Tuning a nanobody against a type III secretion system chaperone

The target was a type III secretion system chaperone from Myxococcota, possibly a single domain of it: MEEVVDHQARVAQFLEQFGRERNLSLPTLSAEGVGSIQRGSAVVSIHVLADRGVLLLLSRLAAAPQLDAAKATRLLTASFIETGDAAFALHPQTGDLYLRILRGLEGLDYAEFEDIVHSIAKTADAWDDKLKLELGDPAEPK

The starting nanobody, numbered sequentially and not by an antibody scheme, was: QVQLVESGGGLVQAEGSLRLSCLVSGDYFDLAVLGWYRQAPGKQREFVARIGVLGDTKYADSVRGRFTISKDNSKKTLYLQMGSLQPEDTAVYYCRLVFSGDYWGQGTQVTVSS

Predicted complex (target, then binder):
Amino acid sequence: MEEVVDHQARVAQFLEQFGRERNLSLPTLSAEGVGSIQRGSAVVSIHVLADRGVLLLLSRLAAAPQLDAAKATRLLTASFIETGDAAFALHPQTGDLYLRILRGLEGLDYAEFEDIVHSIAKTADAWDDKLKLELGDPAEPK
Amino acid sequence: QVQLVESGGGLVQAEGSLRLSCLVSGDYFDLAVLGWYRQAPGKQREFVARIGVLGDTKYADSVRGRFTISKDNSKKTLYLQMGSLQPEDTAVYYCRLVFSGDYWGQGTQVTVSS
Repeated sequence: MEEVVDHQARVAQFLEQFGRERNLSLPTLSAEGVGSIQRGSAVVSIHVLADRGVLLLLSRLAAAPQLDAAKATRLLTASFIETGDAAFALHPQTGDLYLRILRGLEGLDYAEFEDIVHSIAKTADAWDDKLKLELGDPAEPK
Repeated sequence: QVQLVESGGGLVQAEGSLRLSCLVSGDYFDLAVLGWYRQAPGKQREFVARIGVLGDTKYADSVRGRFTISKDNSKKTLYLQMGSLQPEDTAVYYCRLVFSGDYWGQGTQVTVSS
């Protein structure tokens, strides 16, 4: 008999603890494994993809920015070290620009969960102004 | 804020096909789990299909192989292609968006005649 870890329940507990430690009333993780955290103007979505064994964090930075090759290259090179645990990604259908973190669910503990949530939110906040300067104004406000 | 509007329902003969649409206004479409549910007269609302943020799908056993869920993020529209329809598929079909909240449309009637 193989013991199945309930990753969704674990992440729900992490989200509840995250809110408690910061005196935030956060929505609970849905039965479908979706949650969110609002940090200032940034929204971090949380997706427990149990069938894939991963936790996916996303934060949208810009609606369909106009990217030439130089700007796209800048985002790719920035993703190597300037975005912490996150990387830039474009949504394949809308062209919206995101920061994205993908973390395996196995072995994930609260300290790691807290760190990656903090990291993506801090990175999104830091890059908001840099993107306006480097890529022009995004079409969507935060 | 988030509003969901279903369309495409109607009367169809058994073995026929219909395509339902759900137009989402407001935010969160790209980040949500989206789904279809249905409620037949005198029964509880039941799960039909869902599609996740990365496009992974899940279906109720009763519709697997006959129904296809899909979405178009550019149009903020969720679809349900229904084939090989049977009278037992007769129900009000509801669109659902799950993000930090839980949002439902008002439903569209599908009636399958024998």

All structures and binding changes here came from computational prediction, and none was measured.

The first mutant changed the nanobody's phenylalanine 99 to leucine, and it looked like a worse binder than the starting design in the prediction. Phe99, in CDR3, had rested on the target's Ser36, Val43 and Ser45. With leucine the model could not place the nanobody reliably, so there were no new contacts to read. Leucine is hydrophobic but branched, and I suspect it covered this strand surface less well than a flat ring. The starting design remained the template on which further edits were made.

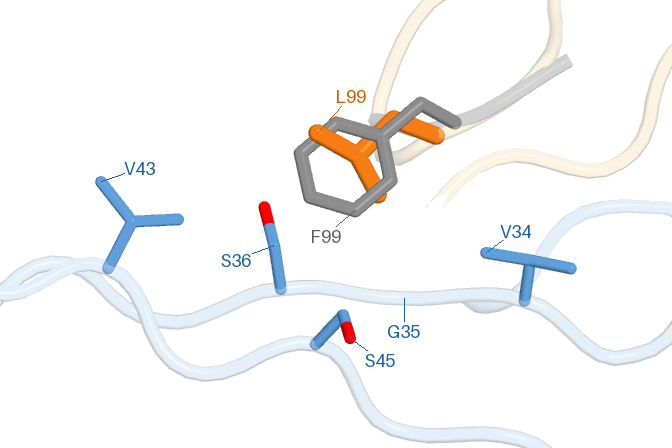
Phenylalanine 99 to leucine near the target's Ser36, Val43 and Ser45, with the old side chain gray, the new one orange and target residues blue. Only one of the repeated predictions is pictured each time, with dashes for its possible hydrogen bonds; only those that persist from model to model count as bonds in the text.

Next came phenylalanine 99 to asparagine together with serine 100 to methionine. The model said the pair weakened the interface. The template's Phe99 lay on the strand patch just described and its Ser100 against the target's Pro27, whereas the mutant had no trustworthy binding geometry. Losing the ring again was a plausible cause, though the bulkier methionine may also have contributed. Neither edit was kept.

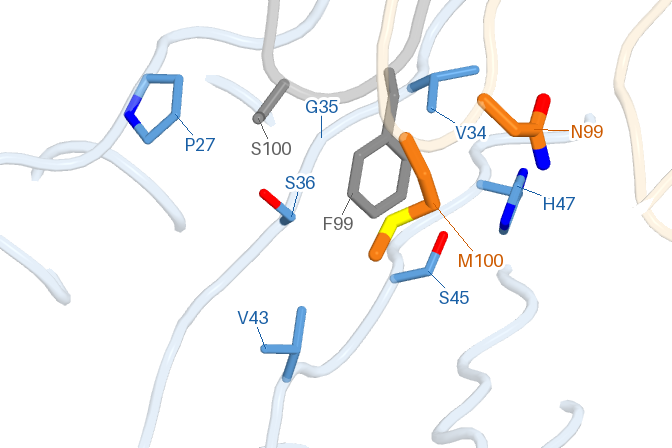
Phenylalanine 99 to asparagine and serine 100 to methionine, with the target's Pro27, Ser36, Val43 and Ser45.

Changing arginine 50 to lysine, in CDR2, seemed to leave the predicted affinity higher. The arginine had only grazed the target's Glu32, but the lysine formed a salt bridge with it. Both residues are positive, so the gain probably came from placement, with the slimmer lysine bringing its charge up to the carboxylate. Elsewhere, the nanobody's Phe99 picked up the target's Val34, and its framework residue Asn73 moved a hydrogen bond from the target's His91 to Gln93. This mutant became the template.

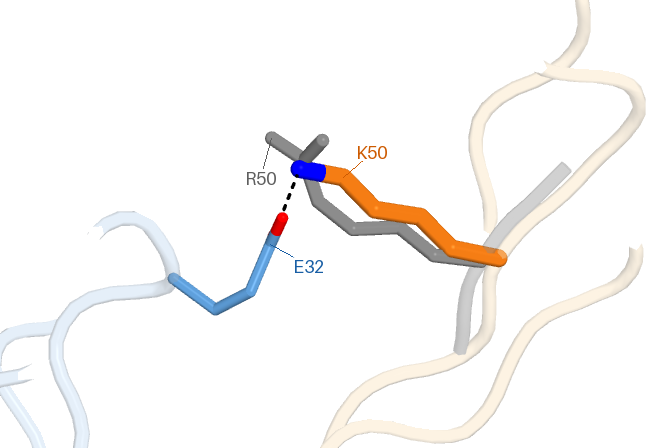
Arginine 50 to lysine, with the target's Glu32.

Carrying aspartate 27 to alanine, the complex appeared less stable than the template in the model. This CDR1 aspartate had made a salt bridge with the target's Arg60 and touched Lys142, and without it the docking became uncertain. Alanine offers nothing to basic neighbors, which may explain the loss. Asp27 stayed.

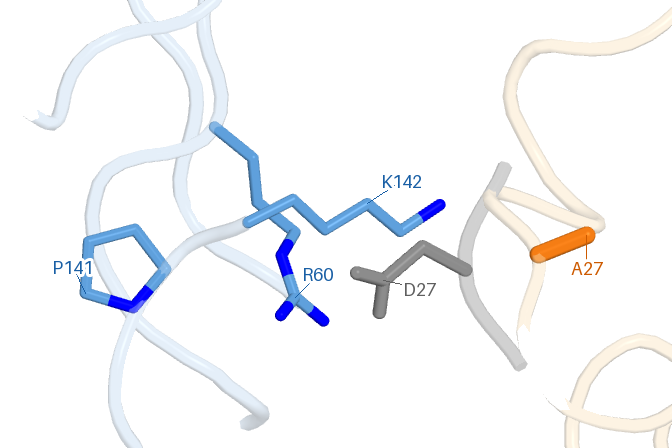
Aspartate 27 to alanine, with the target's Arg60, Pro141 and Lys142.

For valine 53 to threonine, the bottom line was much poorer predicted binding. Val53, in CDR2, had sat against the target's His47, and the mutant yielded no dependable complex. Threonine has nearly the shape of valine, with a hydroxyl in place of a methyl group. I took this to mean that the spot favored a nonpolar surface, since burying a hydroxyl without a partner is costly. The edit was dropped.

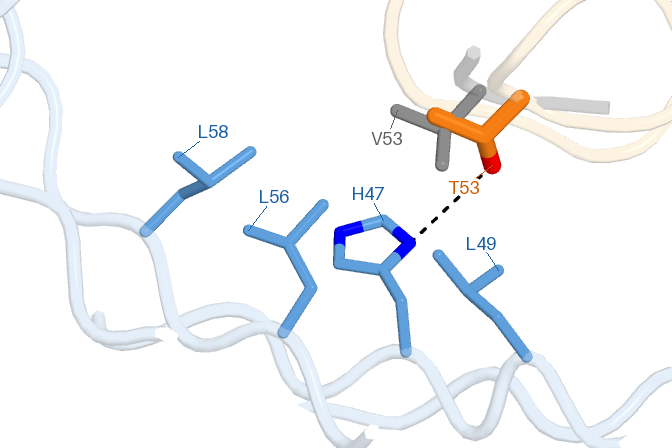
Valine 53 to threonine, with the target's His47, Leu49, Leu56 and Leu58.

The mutant combining valine 98 to aspartate with phenylalanine 99 to tyrosine looked like a better binder than the template, by prediction. Val98 had simply leaned on the target's Glu32. The aspartate kept that contact and added a hydrogen bond to the target's Ser30, although it put like charges close together. Tyr99 still covered the target's Val34, Ser36 and Ser45, giving up Val43 but hydrogen bonding to Ser45.

The neighboring Ser100 left the target's Pro27 for Gly35 and a backbone-to-backbone hydrogen bond with Val34. Farther off, the nanobody's Asp27 lost its bridge to Arg60, and Asn73 switched its hydrogen bond back to His91. The new polar contacts along CDR3 presumably outweighed the costs, but I could not credit either edit alone. Both entered the template.

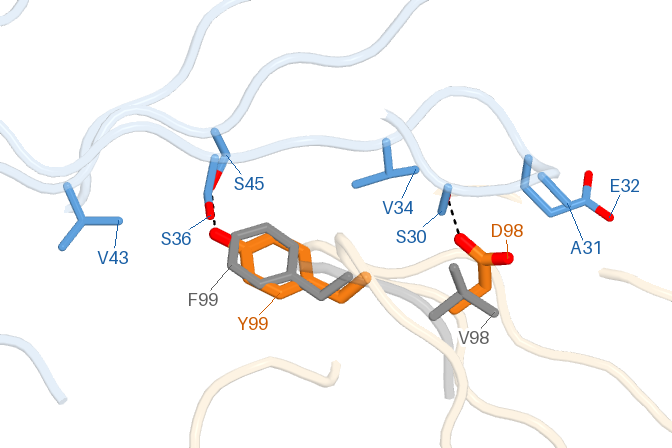
Valine 98 to aspartate and phenylalanine 99 to tyrosine, with the target's Ser30, Glu32, Val34, Ser36 and Ser45.

Aspartate 27 to glutamate was then paired with leucine 31 to serine, and the model said this greatly weakened the interface. In the template, Asp27 touched the target's Lys142, while Leu31, also in CDR1, nestled against the target's Ser45, Leu58 and Tyr98. No convincing arrangement emerged for the mutant. Replacing a well-packed leucine with a small polar residue seemed the likelier culprit, since glutamate preserved the charge, but the edits were not separated. Both were discarded.

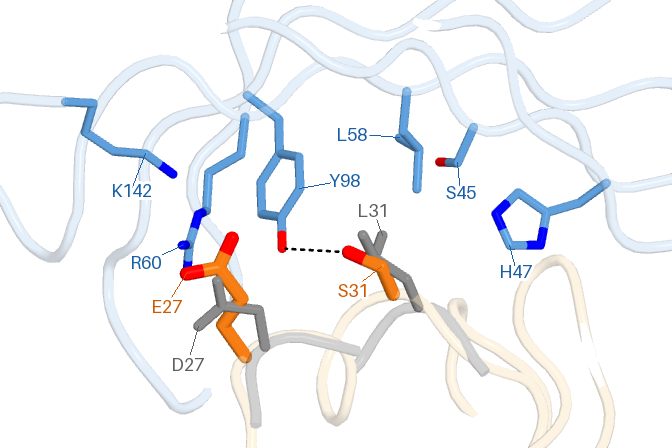
Aspartate 27 to glutamate and leucine 31 to serine, with the target's Ser45, Leu58, Arg60, Tyr98 and Lys142.

Valine 33 to alanine with serine 100 to arginine appeared to leave the computed affinity far lower. Val33, in CDR1, had packed against the target's Glu32, and Ser100 had lain close along the target's Val34 and Gly35. The model again failed to settle on a complex. Alanine could have left a gap, arginine could have crowded the backbone pairing, or both. The template was unchanged.

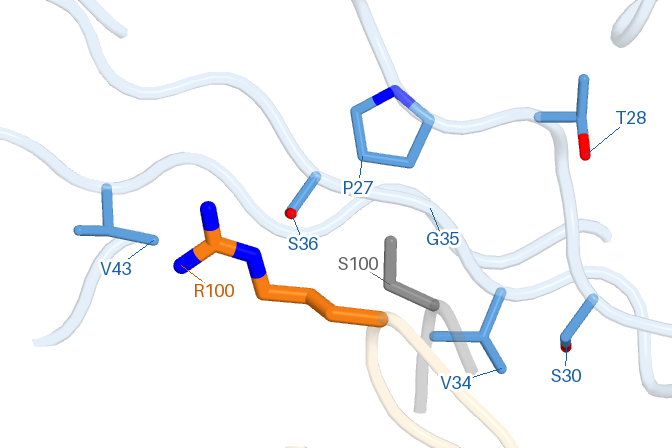
Serine 100 to arginine, with the target's Pro27, Val34, Gly35 and Ser36.

With glycine 52 to asparagine in CDR2, the modelled complex appeared far more stable than the template. The glycine had no consistent contact, and the asparagine only brushed the target's Leu49. The nanobody's Leu31 gained packing on the target's His47, while Tyr99 lost its hydrogen bond to Ser45 and Ser100 came off Gly35. These contacts did not explain so large a gain. Asparagine may have steadied the loop bearing Val53 and Leu54, as it is less flexible than glycine yet well suited to turns. It was carried into the template.

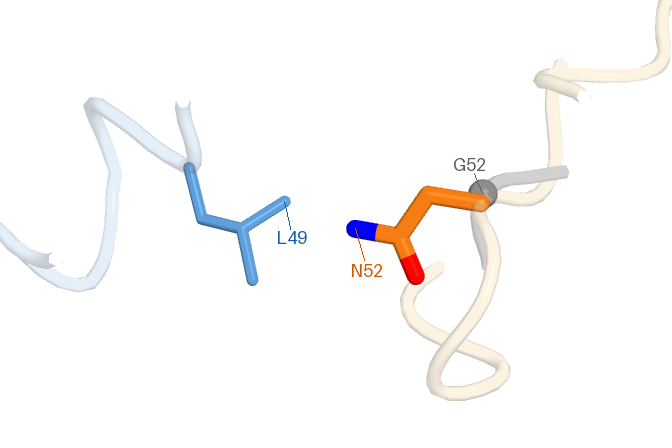
Glycine 52 to asparagine, with the target's Leu49.

On tyrosine 99 to phenylalanine plus serine 100 to asparagine, the verdict was that predicted binding was essentially unaffected. Phenylalanine covered the target's Val34, Ser36 and Ser45 just as tyrosine had. Ser100 had by now only glancing contacts, whereas the asparagine packed on the target's Pro27 and hydrogen bonded to Ser36, including its backbone. Those additions brought no net benefit. Unless the edits offset each other, the ring at position 99 mattered more than its hydroxyl. The template kept Tyr99 and Ser100.

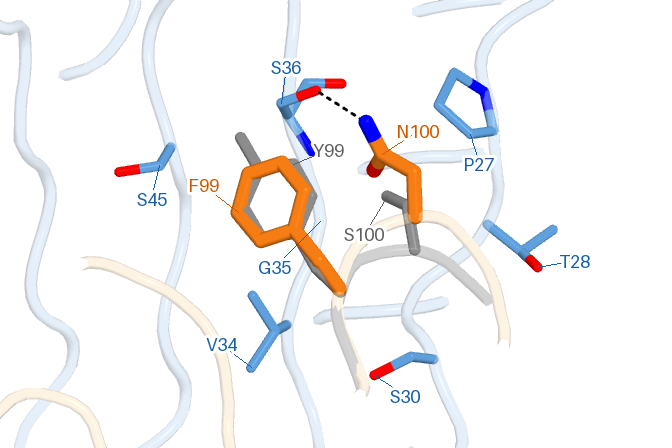
Tyrosine 99 to phenylalanine and serine 100 to asparagine, with the target's Pro27, Val34, Ser36 and Ser45.

The mutant with leucine 31 to methionine and leucine 54 to glutamate was predicted to be a much worse binder than the template. Leu31 had been seated against the target's His47, Leu58 and Tyr98, and Leu54, in CDR2, against the target's Leu49, Arg52 and Leu56. The mutant could not be docked with any certainty. Methionine at least stayed hydrophobic, so I suspected the charge introduced beside the target's leucines, though this pair could not prove it. Neither edit was retained.

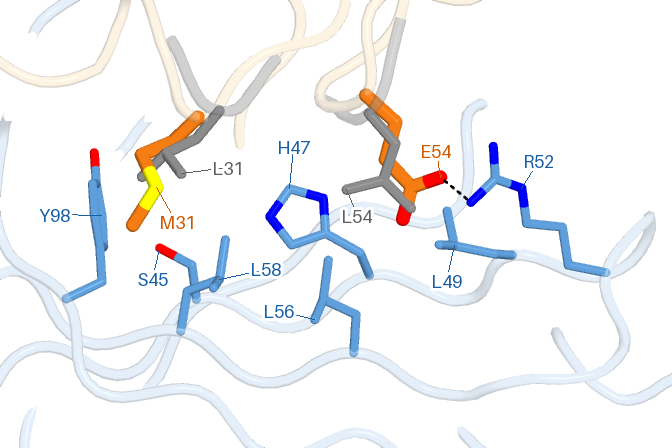
Leucine 31 to methionine and leucine 54 to glutamate, with the target's His47, Leu49, Arg52, Leu56, Leu58 and Tyr98.

According to the model, aspartate 56 to tyrosine weakened the interface. This CDR2 aspartate had formed a salt bridge with the target's Arg52. Tyrosine merely packed against that arginine, and the nanobody's Leu54 lost its own contact with it. An aromatic ring can be a good partner for arginine, but here it was apparently no substitute for a negative charge. Asp56 remained.

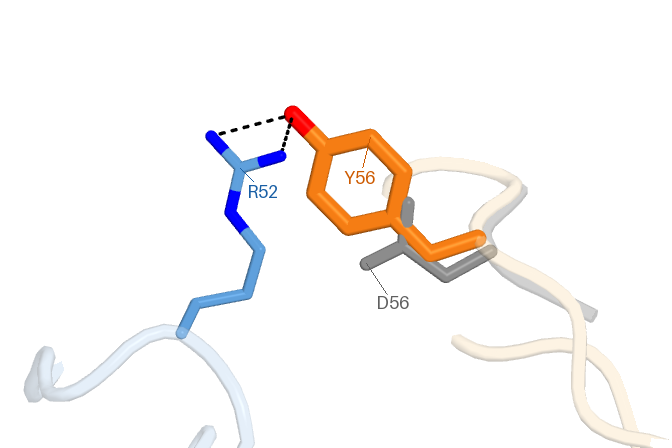
Aspartate 56 to tyrosine, with the target's Arg52.

It seemed that valine 53 to histidine left the expected affinity much lower. The histidine kept valine's contact with the target's His47 and reached Leu56 as well, while the nanobody's Tyr99 and Ser100 regained their earlier contacts with Ser45 and Gly35. However, its Leu54 came away from the target's Leu49 and Leu56, and its Leu31 from His47. The larger, more polar ring probably pried these leucines off their seats. Together with the threonine result, this pointed to a compact, nonpolar residue, and Val53 was kept.

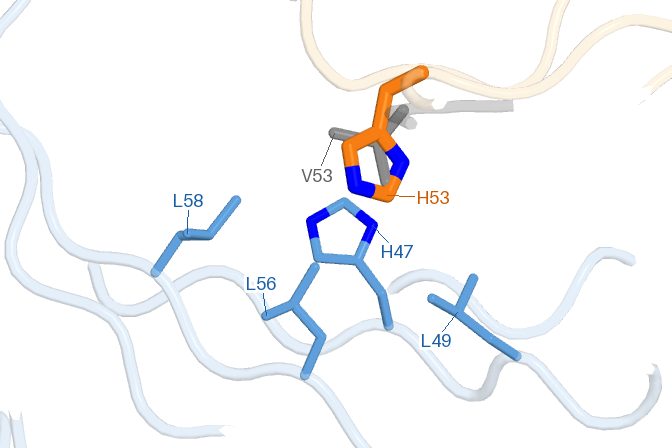
Valine 53 to histidine, with the target's His47, Leu49, Leu56 and Leu58.

Carrying aspartate 98 to phenylalanine and tyrosine 99 to glutamate, the complex was computed to be far less stable than the template. Asp98 had hydrogen bonded to the target's Ser30 and the backbone of Glu32, while phenylalanine only packed along the target's Ser30, Ala31 and Glu32. Glu99 abandoned the strand patch that tyrosine had covered, making just a backbone hydrogen bond to Ser30. The nanobody's Arg96 also lost its salt bridge with Glu32, and Leu31 slid from the target's His47 to Ser45. Relieving the like-charge approach evidently did not pay for all this, although I could not divide the blame. Both edits were set aside.

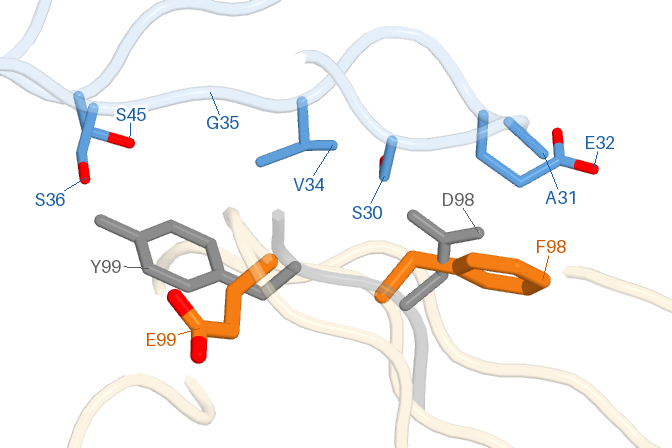
Aspartate 98 to phenylalanine and tyrosine 99 to glutamate, with the target's Ser30, Ala31, Glu32, Val34, Ser36 and Ser45.

For leucine 54 to glutamate on its own, the upshot was much poorer binding in the model. Leucine's packing on the target's Leu49, Arg52 and Leu56 gave way to no reliable pose at all. One might expect glutamate to suit the arginine, but the cost of putting a carboxylate against the leucines presumably dominated. This edit was therefore enough to account for the earlier double mutant's loss, leaving the effect of methionine at position 31 unknown. The template retained Leu54.

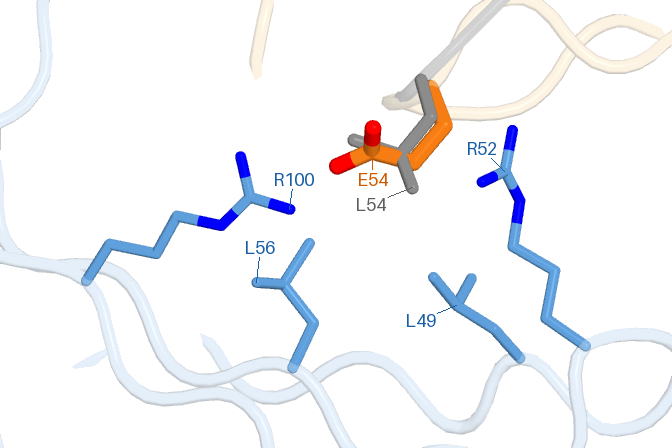
Leucine 54 to glutamate, with the target's Leu49, Arg52 and Leu56.

The asparagine 52 to leucine mutant looked, in the prediction, like a far worse binder than the template. Leucine skimmed the target's Leu49 just as lightly as asparagine had. The nanobody's Asp30 gained a hydrogen bond to the target's Tyr98, but Leu31 lost the contact with His47 that had arrived with Asn52. Again the direct contacts explained little. With both glycine and leucine well behind asparagine, I inferred that this position acted through loop shape more than through packing. Asn52 stayed.

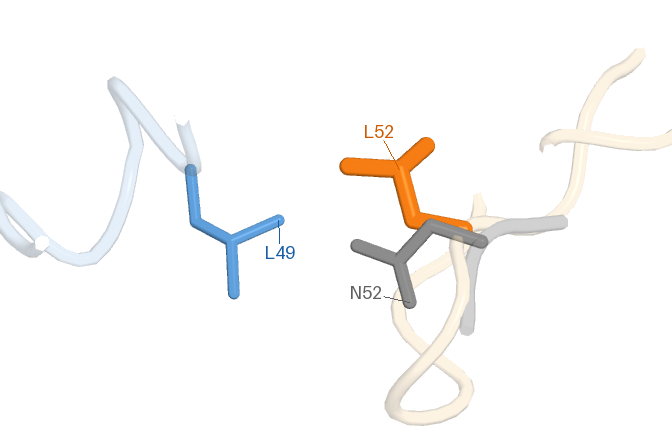
Asparagine 52 to leucine, with the target's Leu49.

The best design overall carried arginine 50 to lysine, glycine 52 to asparagine, valine 98 to aspartate and phenylalanine 99 to tyrosine. It was predicted to bind far better than the start, with a confidently modelled interface.

Its sequence was: QVQLVESGGGLVQAEGSLRLSCLVSGDYFDLAVLGWYRQAPGKQREFVAKINVLGDTKYADSVRGRFTISKDNSKKTLYLQMGSLQPEDTAVYYCRLDYSGDYWGQGTQVTVSS

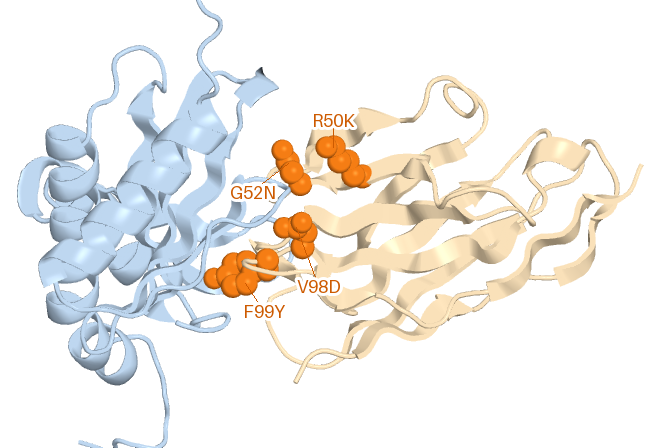
The final complex, with the target pale blue, the nanobody pale orange and the side chains that differ from the start as orange spheres.

For this target, the predictions favored a hydrophobic center formed by the nanobody's Leu31, Val53 and Leu54, lying over the target's His47, Leu49, Leu56, Leu58 and Tyr98. They also favored an aromatic ring at nanobody position 99 over the target's Val34, Ser36 and Ser45, and asparagine at position 52, probably to shape CDR2.

Around that center, the favored design paired opposite charges: its Lys50 and Arg96 with the target's Glu32, its Asp56 with the target's Arg52, and its Lys58 with the target's Asp51. Its Asp98 hydrogen bonded to the target's loop at Ser30 and Glu32, and its framework Asn73 and Ser74 held Gln93, though those framework positions, like Lys58 and Arg96, were never varied. The predictions argued against polar or bulky residues at nanobody position 53, a negative charge at 54, glycine or leucine at 52, removing the acid at 27 or 56, and giving up the ring at 99.